The target is translation initiation factor 1A from Candidatus Marsarchaeota group 2, possibly just one domain of the protein.

Target sequence: MVEANTPSDKELRKPAEGELLGVIIQLVGYDRAKVRCSDYKVRVCRIPGRMKKKIWLRENDIVLVAPWDFQSDTRGDIVYKYEKDEVRKLKSLGIQLPE

Starting binder sequence: DEEDEEDEEDEEGEEDEEEAYERIGRARWQIDGIAEWMVEQGMSQRDARRLAREFRRKVRSRRGRRRVMRRLRRRWDRWLAAQ

Backbone model:
């Protein structure tokens, strides 16, 4: 049985199963970005409409990517953007960030 | 519509509430992205939208996602062969 953990402050979003950390290397069109992912693959990732209305993405932002089950080496969806304080928390936990 | 009584999914941890809802939503968003990609490859917007709607409805849980995506892949292959 898994017990609930005691969160410290704000829960830092971590990659779920099948998600990868990535860094935006280029914005491509209105709703897409090229992302270099932690598995060293570059994917053209879609920015879902719900995220576009809430989030401003820029080059060098750290994001989570969910690769598609179709064309998974080259395509994915951006599902989360890390803010600067969250990136610092990832580093403090020893999590390797894509570069 | 096809039947989907195939049992291809393996058991995973079953989380419910928000986790299941998010996984279904992400799968449906992926289907929309694939449909947009299909338009870029030459499929008409009308056909791609209809296909996306059909396949978004088939996704009901994470366990069925792989099967739905394989069927979407097969539908794409048939479309390509007909070009």
């Amino acid at each position: 049985m898994v017990e609930a953990n005691t969160p410290s402050d704000k829960e830092l979003r971590k990659p779920a199963e099948g998600e990868l950390l990535g860094v935006i290397i280029q914005l491509v069109g209105y709703d897409r970005a090229k992302v270099r992912c932690s598995d060293y693959k570059v994917r053209v990732c879609r920015i879902p409409g719900r995220m576009k209305k809430k989030i401003w993405l820029r080059e060098n932002d750290i994001v989570l990517v969910a690769p598609w089950d179709f064309q998974s080496d080259t395509r994915g969806d951006i599902v989360y953007k890390y803010e600067k304080d969250e990136v610092r928390k990832l580093k403090s936990l020893g999590i390797q960030l894509p570069e | 519509d096809e039947e989907d009584e195939e049992d291809e999914e393996d058991e995973e941890g079953e989380e419910d509430e928000e986790e299941a809802y998010e996984r279904i939503g992400r799968a449906r968003w992926q289907i929309d992205g694939i449909a947009e990609w299909m338009v870029e490859q030459g499929m008409s917007q009308r056909d791609a939208r209809r296909l996306a709607r059909e396949f978004r409805r088939k996704v009901r849980s994470r366990r069925g996602r792989r099967r739905v995506m394989r069927r979407l892949r097969r539908r794409w292959d048939r479309w390509l062969a007909a070009q």

Nothing here has been tested at the bench; the structures and all changes in binding are computed predictions.

What happens when the binder's isoleucine 34, in helix 1, is changed to glutamate?

Prediction: This variant is expected to be a weaker binder than the starting design. Ile34 rests against the target's Trp68 and Phe70, aromatic residues in a loop. With glutamate, the model cannot place the binder reliably, so the new contacts are unknown. Putting a charge beside those rings may be costly in this particular design. The starting sequence remains the working design.

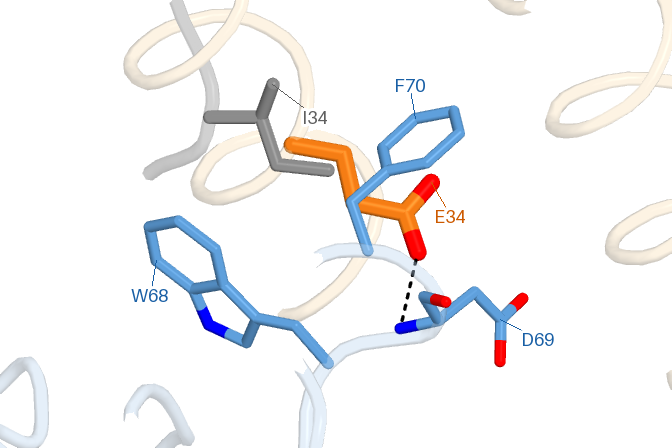
Isoleucine 34 to glutamate, with the old side chain in gray, the new one in orange and the target's Trp68, Asp69 and Phe70 in blue. In every panel, a dashed line is a polar contact in that particular model; the text goes by what most predictions agree on, which may be fewer bonds.

How does the binder respond to tryptophan 29 to phenylalanine in helix 1, together with aspartate 77 to glutamate in helix 3?

Prediction: The pair is expected to enhance affinity greatly. Trp29 makes a backbone hydrogen bond to the target's Arg46 and lies against its Pro48. Phe29 keeps both interactions and also packs against the target's Arg46, Ile47 and Asp77, suggesting that the smaller ring fits this surface more closely. The binder's Glu36 also loses a potentially repulsive approach to the target's Asp31. Binder position 77 has no lasting contact before or after, but its contribution cannot be separated out. Both substitutions enter the working design.

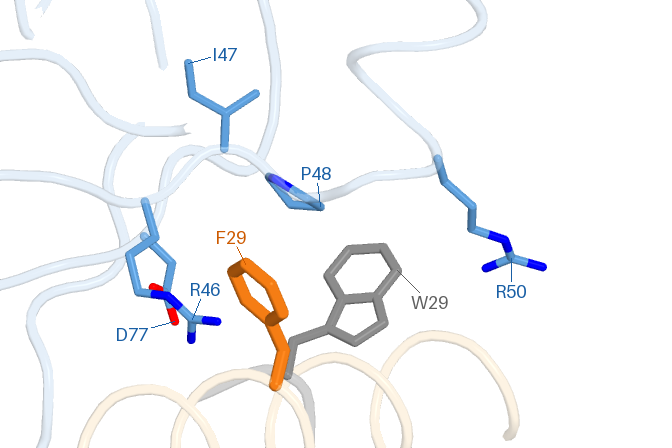
Tryptophan 29 to phenylalanine, beside the target's Arg46, Ile47, Pro48 and Asp77.

What is the effect of changing arginine 26 to phenylalanine in the binder's helix 1?

Prediction: A large loss of affinity is expected. Arg26 forms a salt bridge with the target's Glu19 and leans on its Val79, although it also sits near the target's similarly charged Arg13. Phenylalanine offers a nonpolar surface but no charge to pair with Glu19, and the variant has no dependable pose. The salt bridge probably outweighs the nearby repulsion, and Arg26 stays.

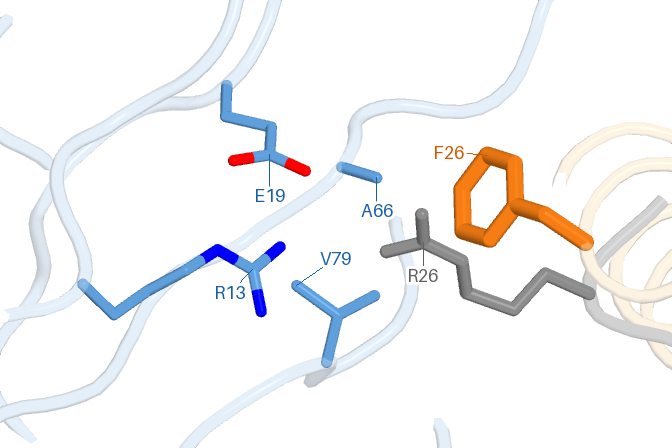
Arginine 26 to phenylalanine, with the target's Arg13, Glu19 and Val79.

Suppose the binder takes glutamate 40 to tryptophan in helix 1 and tryptophan 76 to isoleucine in helix 3. How does it fare?

Prediction: It is expected to be a much weaker binder. Glu40 forms salt bridges with the target's Arg32 and Arg75, both on strands, while Trp76 packs against the target's Phe70. The variant gives up the acid at one site and the broad ring at the other, and its placement becomes uncertain. Either loss could be responsible, and neither substitution is kept.

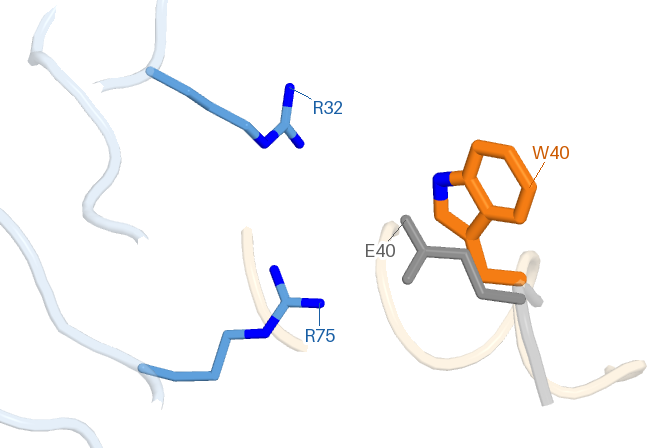
Glutamate 40 to tryptophan, near the target's Arg32 and Arg75.

What follows from glycine 64 to threonine and arginine 73 to lysine, both in the binder's helix 3?

Prediction: These substitutions are expected to enhance affinity. Position 64 makes no persistent contact with the target as either residue, and Lys73 lies against the target's Phe70 just as Arg73 does. The binder's Glu36 even returns to the vicinity of the target's Asp31, so the contacts do not explain the gain. Replacing a flexible glycine might steady the helix, though that is conjecture. Both substitutions are carried forward.

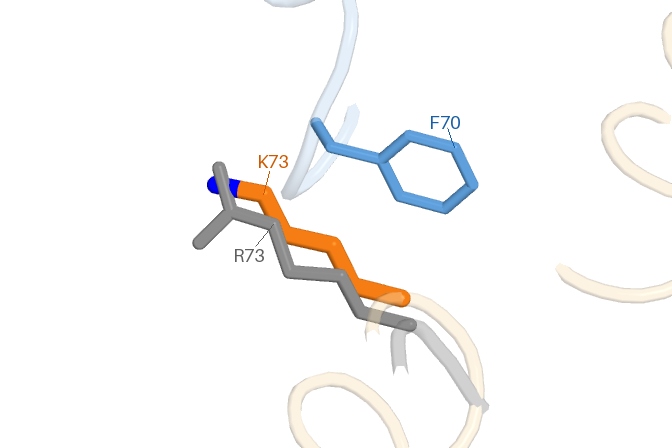
Arginine 73 to lysine, next to the target's Phe70.

How does a variant with arginine 26 to valine in helix 1 and methionine 69 to valine in helix 3 compare?

Prediction: It is expected to bind far more weakly than the working design. The binder's Val26 still touches the target's Val79 and avoids the like charge of Arg13, but the salt bridge to the target's Glu19 is gone. The binder's Val69 packs against the target's Asp69, as the methionine does. The missing bridge is a plausible cause, consistent with phenylalanine at 26, though valine is also a poor helix former at either site. The working design is unchanged.

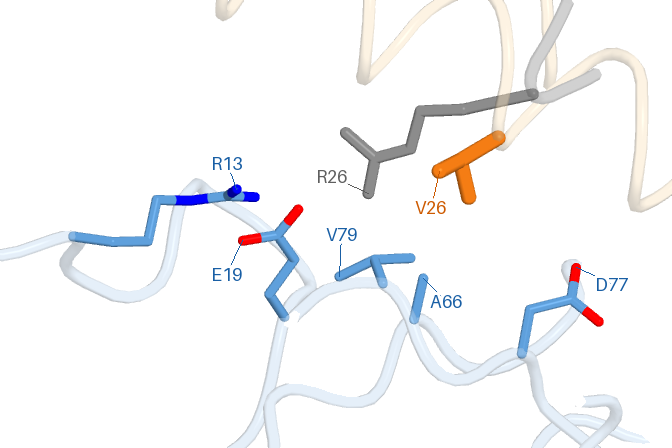
Arginine 26 to valine, with the target's Arg13, Glu19 and Val79.

What if the binder's phenylalanine 29 goes to methionine, and leucine 72 in helix 3 to tryptophan?

Prediction: The combination is expected to reduce affinity sharply. Phe29 packs against the target's Arg46, Pro48 and Asp77, whereas Leu72 has no regular contact with the target. No trustworthy pose emerges for the variant. Flexible methionine may replace a flat ring poorly, or the bulky tryptophan may disturb the binder's own fold. Both are set aside.

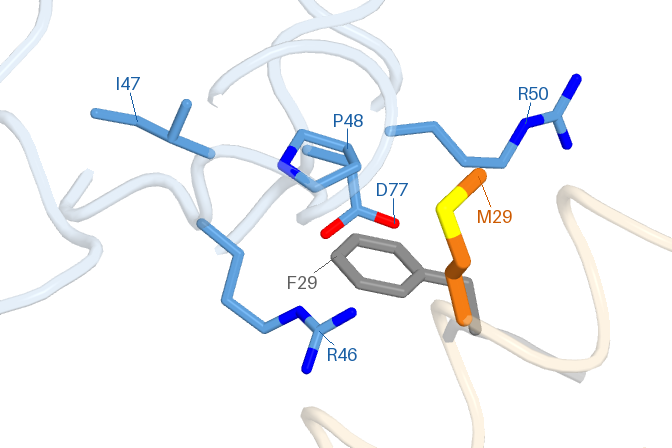
Phenylalanine 29 to methionine, beside the target's Arg46, Pro48 and Asp77.

Where do phenylalanine 29 to valine and glutamine 30 to lysine, neighbors in helix 1, leave the binder?

Prediction: The result is expected to be a far weaker binder. Next to the patch covered by Phe29, Gln30 rests on the target's Trp68 and hydrogen-bonds to the backbone of its Asp69. The variant cannot be positioned with confidence. Valine may be too short to cover the ring's patch, and lysine may not reproduce the amide's hydrogen bonding. The working design keeps Phe29 and Gln30.

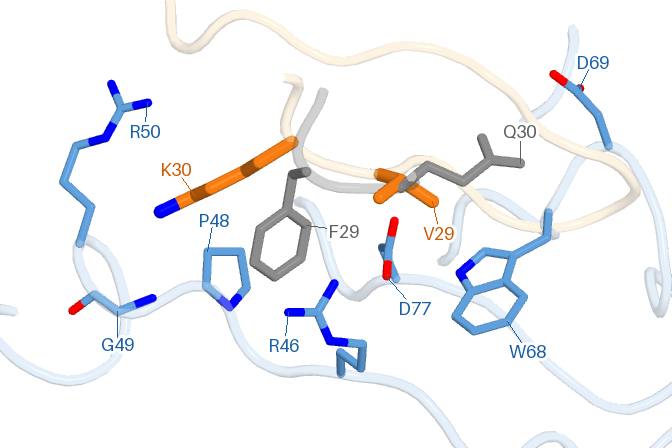
Phenylalanine 29 to valine and glutamine 30 to lysine, laid onto the earlier design's pose near the target's Arg46, Pro48, Trp68 and Asp69.

What does glutamate 36 to lysine, in the binder's helix 1, do on its own?

Prediction: This substitution is expected to reduce affinity substantially. Glu36 lies near the target's acidic Asp31 but forms a salt bridge with the target's Arg46. Lysine removes the first pairing of like charges only to create another with Arg46. Turning that attraction into repulsion is the likely cost, so Glu36 is retained.

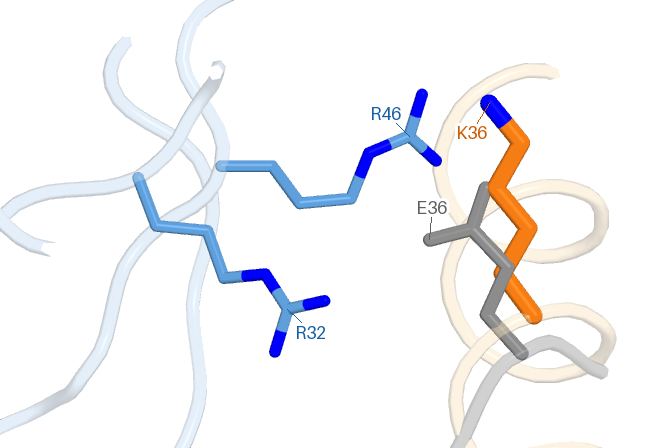
Glutamate 36 to lysine, with the target's Arg32 and Arg46.

What comes of arginine 46 to glutamate and leucine 51 to isoleucine in the binder's helix 2?

Prediction: Affinity is expected to stay about the same. Neither binder position makes sustained contact with the target before or after, which probably explains why even a charge reversal is tolerated. The working design stays as it is.

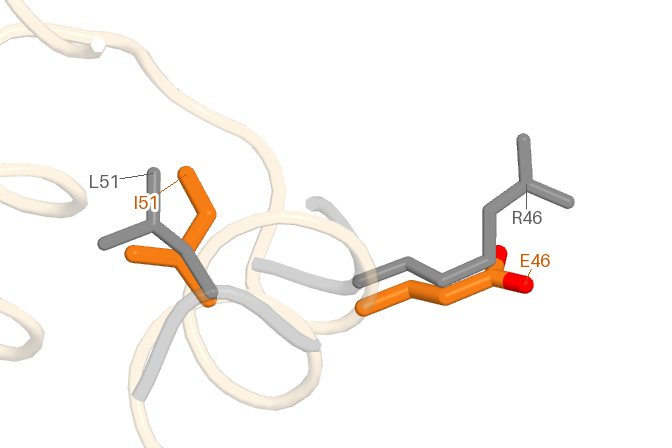
Arginine 46 to glutamate and leucine 51 to isoleucine, with no target residue close enough to be drawn.

How does the binder do with isoleucine 34 to leucine in helix 1 and arginine 65 to leucine in helix 3?

Prediction: This variant is expected to be a weaker binder. Leu34 preserves the packing against the target's Trp68 and Phe70, while the binder's Met38 gains contact with Phe70 and its Trp37 loses it. Leu65 no longer engages the target, whereas Arg65 forms a salt bridge with the target's Asp69. That lost bridge may account for the decline, although the rearranged packing could contribute. Neither substitution is adopted.

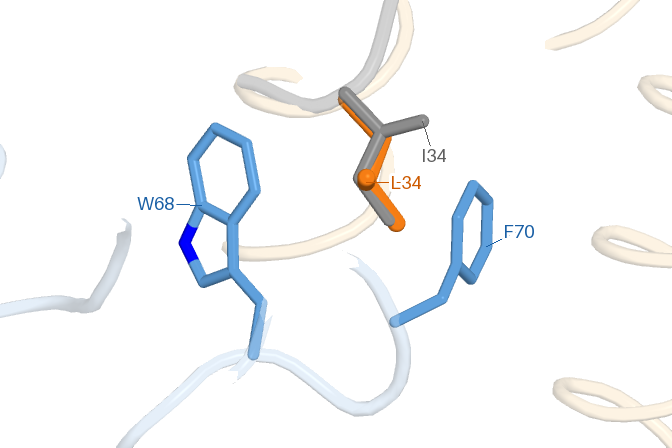
Isoleucine 34 to leucine, against the target's Trp68 and Phe70.

What happens when isoleucine 34 to glutamate is made in the current working design?

Prediction: Here the substitution is expected to enhance affinity. Glu34 packs against the target's Trp68 and Phe70 as isoleucine does, presumably through the nonpolar stem of its side chain. The binder's Met38 and Glu77 now reach Phe70 too, and its Gln30 shifts its hydrogen bond from the backbone of the target's Asp69 to the side chain. These adjustments may underlie the gain.

The same substitution is expected to reduce affinity in the starting design, which differs at positions 29, 64, 73 and 77. Its effect therefore seems to depend on the rest of the binder. Glu34 joins the working design.

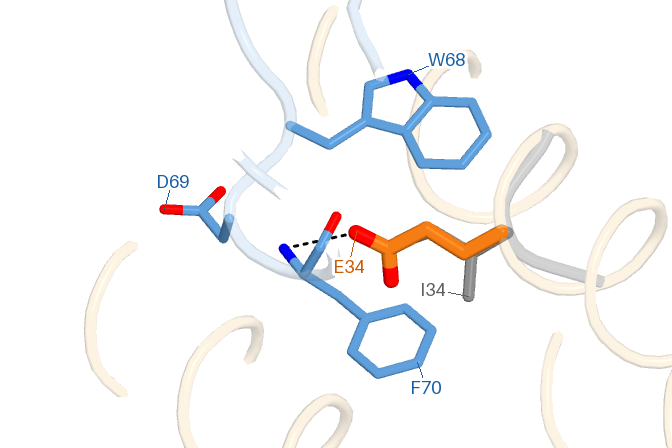
Isoleucine 34 to glutamate, with the target's Trp68, Asp69 and Phe70.

What is the outcome of glutamate 36 to proline with glutamate 40 to glutamine, a turn apart in the binder's helix 1?

Prediction: A steep drop in affinity is expected. Glu36 pairs with the target's Arg46, and Glu40 with its Arg32 and Arg75. Both negative charges disappear, and the model finds no reliable pose. Glutamine resembles glutamate in shape but cannot form a salt bridge, and proline may also kink the helix. Both glutamates stay.

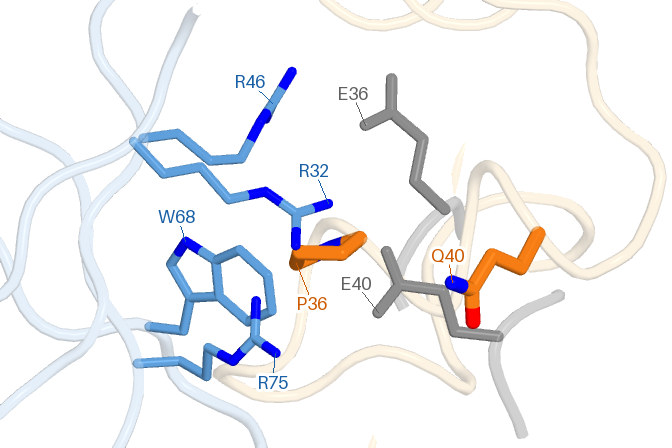
Glutamate 36 to proline and glutamate 40 to glutamine, laid onto the earlier design's pose near the target's Arg32, Arg46 and Arg75.

How do glutamate 11 to aspartate, in a binder loop, and arginine 65 to asparagine affect binding?

Prediction: Together they are expected to reduce affinity markedly. Position 11 has no stable contact with the target in either form. Short, neutral Asn65 loses the arginine's salt bridge to the target's Asp69, as leucine does. This again suggests that the bridge matters, though neither variant changes position 65 alone. The pair is not carried forward.

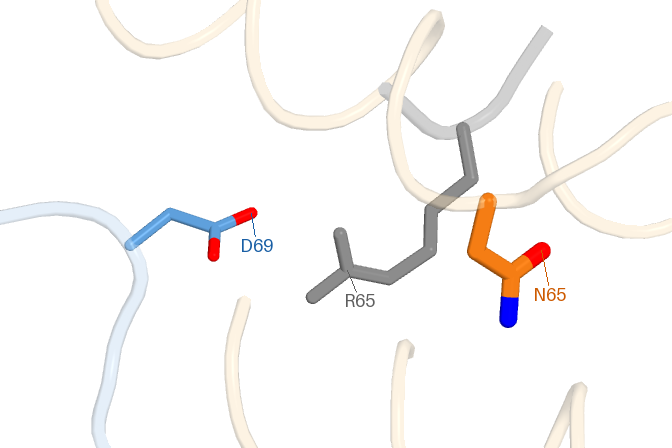
Arginine 65 to asparagine, near the target's Asp69.

What if the binder's helix 1 carries aspartate 32 to glutamate and methionine 38 to glutamate?

Prediction: The variant is expected to bind much more weakly. Asp32 only grazes the target's Arg46, while Met38 packs against the target's Phe70. With both replaced, the binding pose is unresolved. Another acid near Phe70, alongside the binder's Glu34 and Glu77, might crowd too much negative charge together, but a role for position 32 cannot be excluded. The working design takes neither.

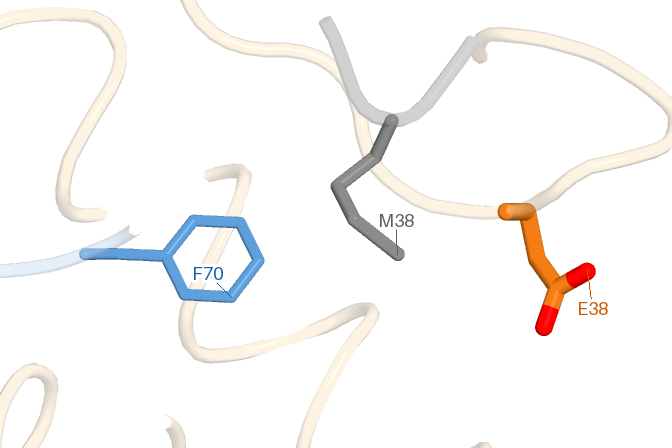
Methionine 38 to glutamate, laid onto the earlier design's pose beside the target's Phe70.

How does the binder fare with glutamate 11 to arginine and phenylalanine 29 to glutamate?

Prediction: These substitutions are expected to reduce affinity greatly. Position 11 still makes no lasting contact. Glu29 keeps the backbone hydrogen bond to the target's Arg46 and gains a salt bridge with its Arg50, but gives up the ring's packing against the target's Arg46, Pro48 and Asp77. The bridges from binder Arg26 to target Glu19 and from binder Glu36 to target Arg46 also vanish. The new charge pair apparently cannot repay these losses, and both substitutions are dropped.

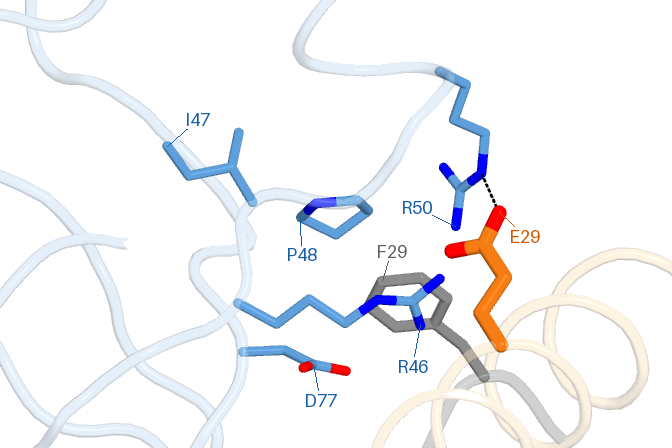
Phenylalanine 29 to glutamate, with the target's Arg46, Pro48, Arg50 and Asp77.

What results from arginine 26 to tyrosine and glutamine 30 to tryptophan in the binder's helix 1?

Prediction: A much weaker binder is expected. Arg26 pairs with the target's Glu19, and Gln30 lies on the target's Trp68 while hydrogen-bonding to its Asp69. The variant has no well-defined pose. Like phenylalanine and valine, Tyr26 lacks the charge for a salt bridge, and Trp30 may be too bulky for its site. The working design is left unchanged.

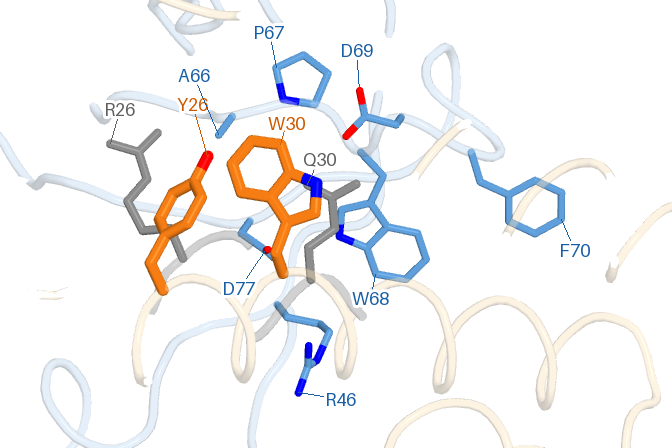
Arginine 26 to tyrosine and glutamine 30 to tryptophan, laid onto the earlier design's pose near the target's Ala66, Trp68 and Asp69.

The best design overall carries tryptophan 29 to phenylalanine, isoleucine 34 to glutamate, glycine 64 to threonine, arginine 73 to lysine and aspartate 77 to glutamate. It is expected to be a much stronger binder than the starting design, and its interface is modelled with confidence.

Final binder sequence: DEEDEEDEEDEEGEEDEEEAYERIGRARFQIDGEAEWMVEQGMSQRDARRLAREFRRKVRSRRTRRRVMRRLKRRWERWLAAQ

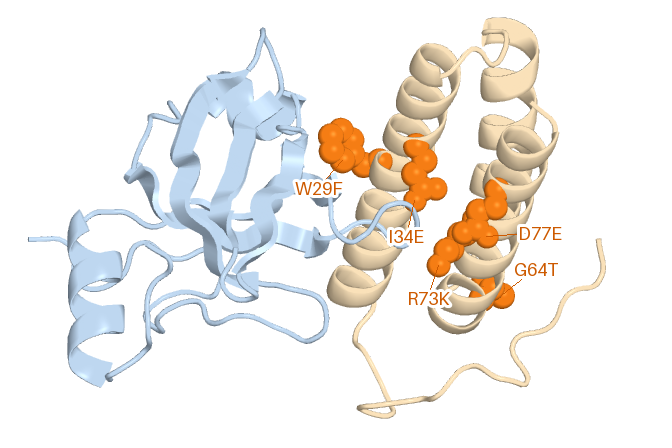
The whole final complex, with the target in pale blue, the binder in pale orange and the side chains that differ from the start as orange spheres.

The predictions favor a binder that meets this target with helices 1 and 3 and complements its charges. That means arginine at binder position 26 for the target's Glu19, arginine at 65 for its Asp69, glutamate at 36 for its Arg46, and glutamate at 40 for its Arg32 and Arg75. Single substitutions support positions 26 and 36, while the evidence for 40 and 65 comes from paired changes.

For packing, they favor phenylalanine at binder position 29, against the target's Arg46, Pro48 and Asp77, and glutamine at 30, between the target's Trp68 and Asp69. The target's Trp68 and Phe70 are covered by the binder's Glu34 and Trp37, with Met38, Lys73, Trp76, Glu77 and Leu80 also gathering around Phe70. Rings and long side chains appear to suit this loop, although glutamate at 34 is favored only after other substitutions are in place.

The predictions argue against trading the paired charges for neutral or opposite ones, even to relieve a nearby repulsion. Variants that remove the ring at 29 or 76, replace Gln30 or Met38, or put proline in helix 1 are also expected to bind far more weakly, though each carries a second substitution that may share the blame.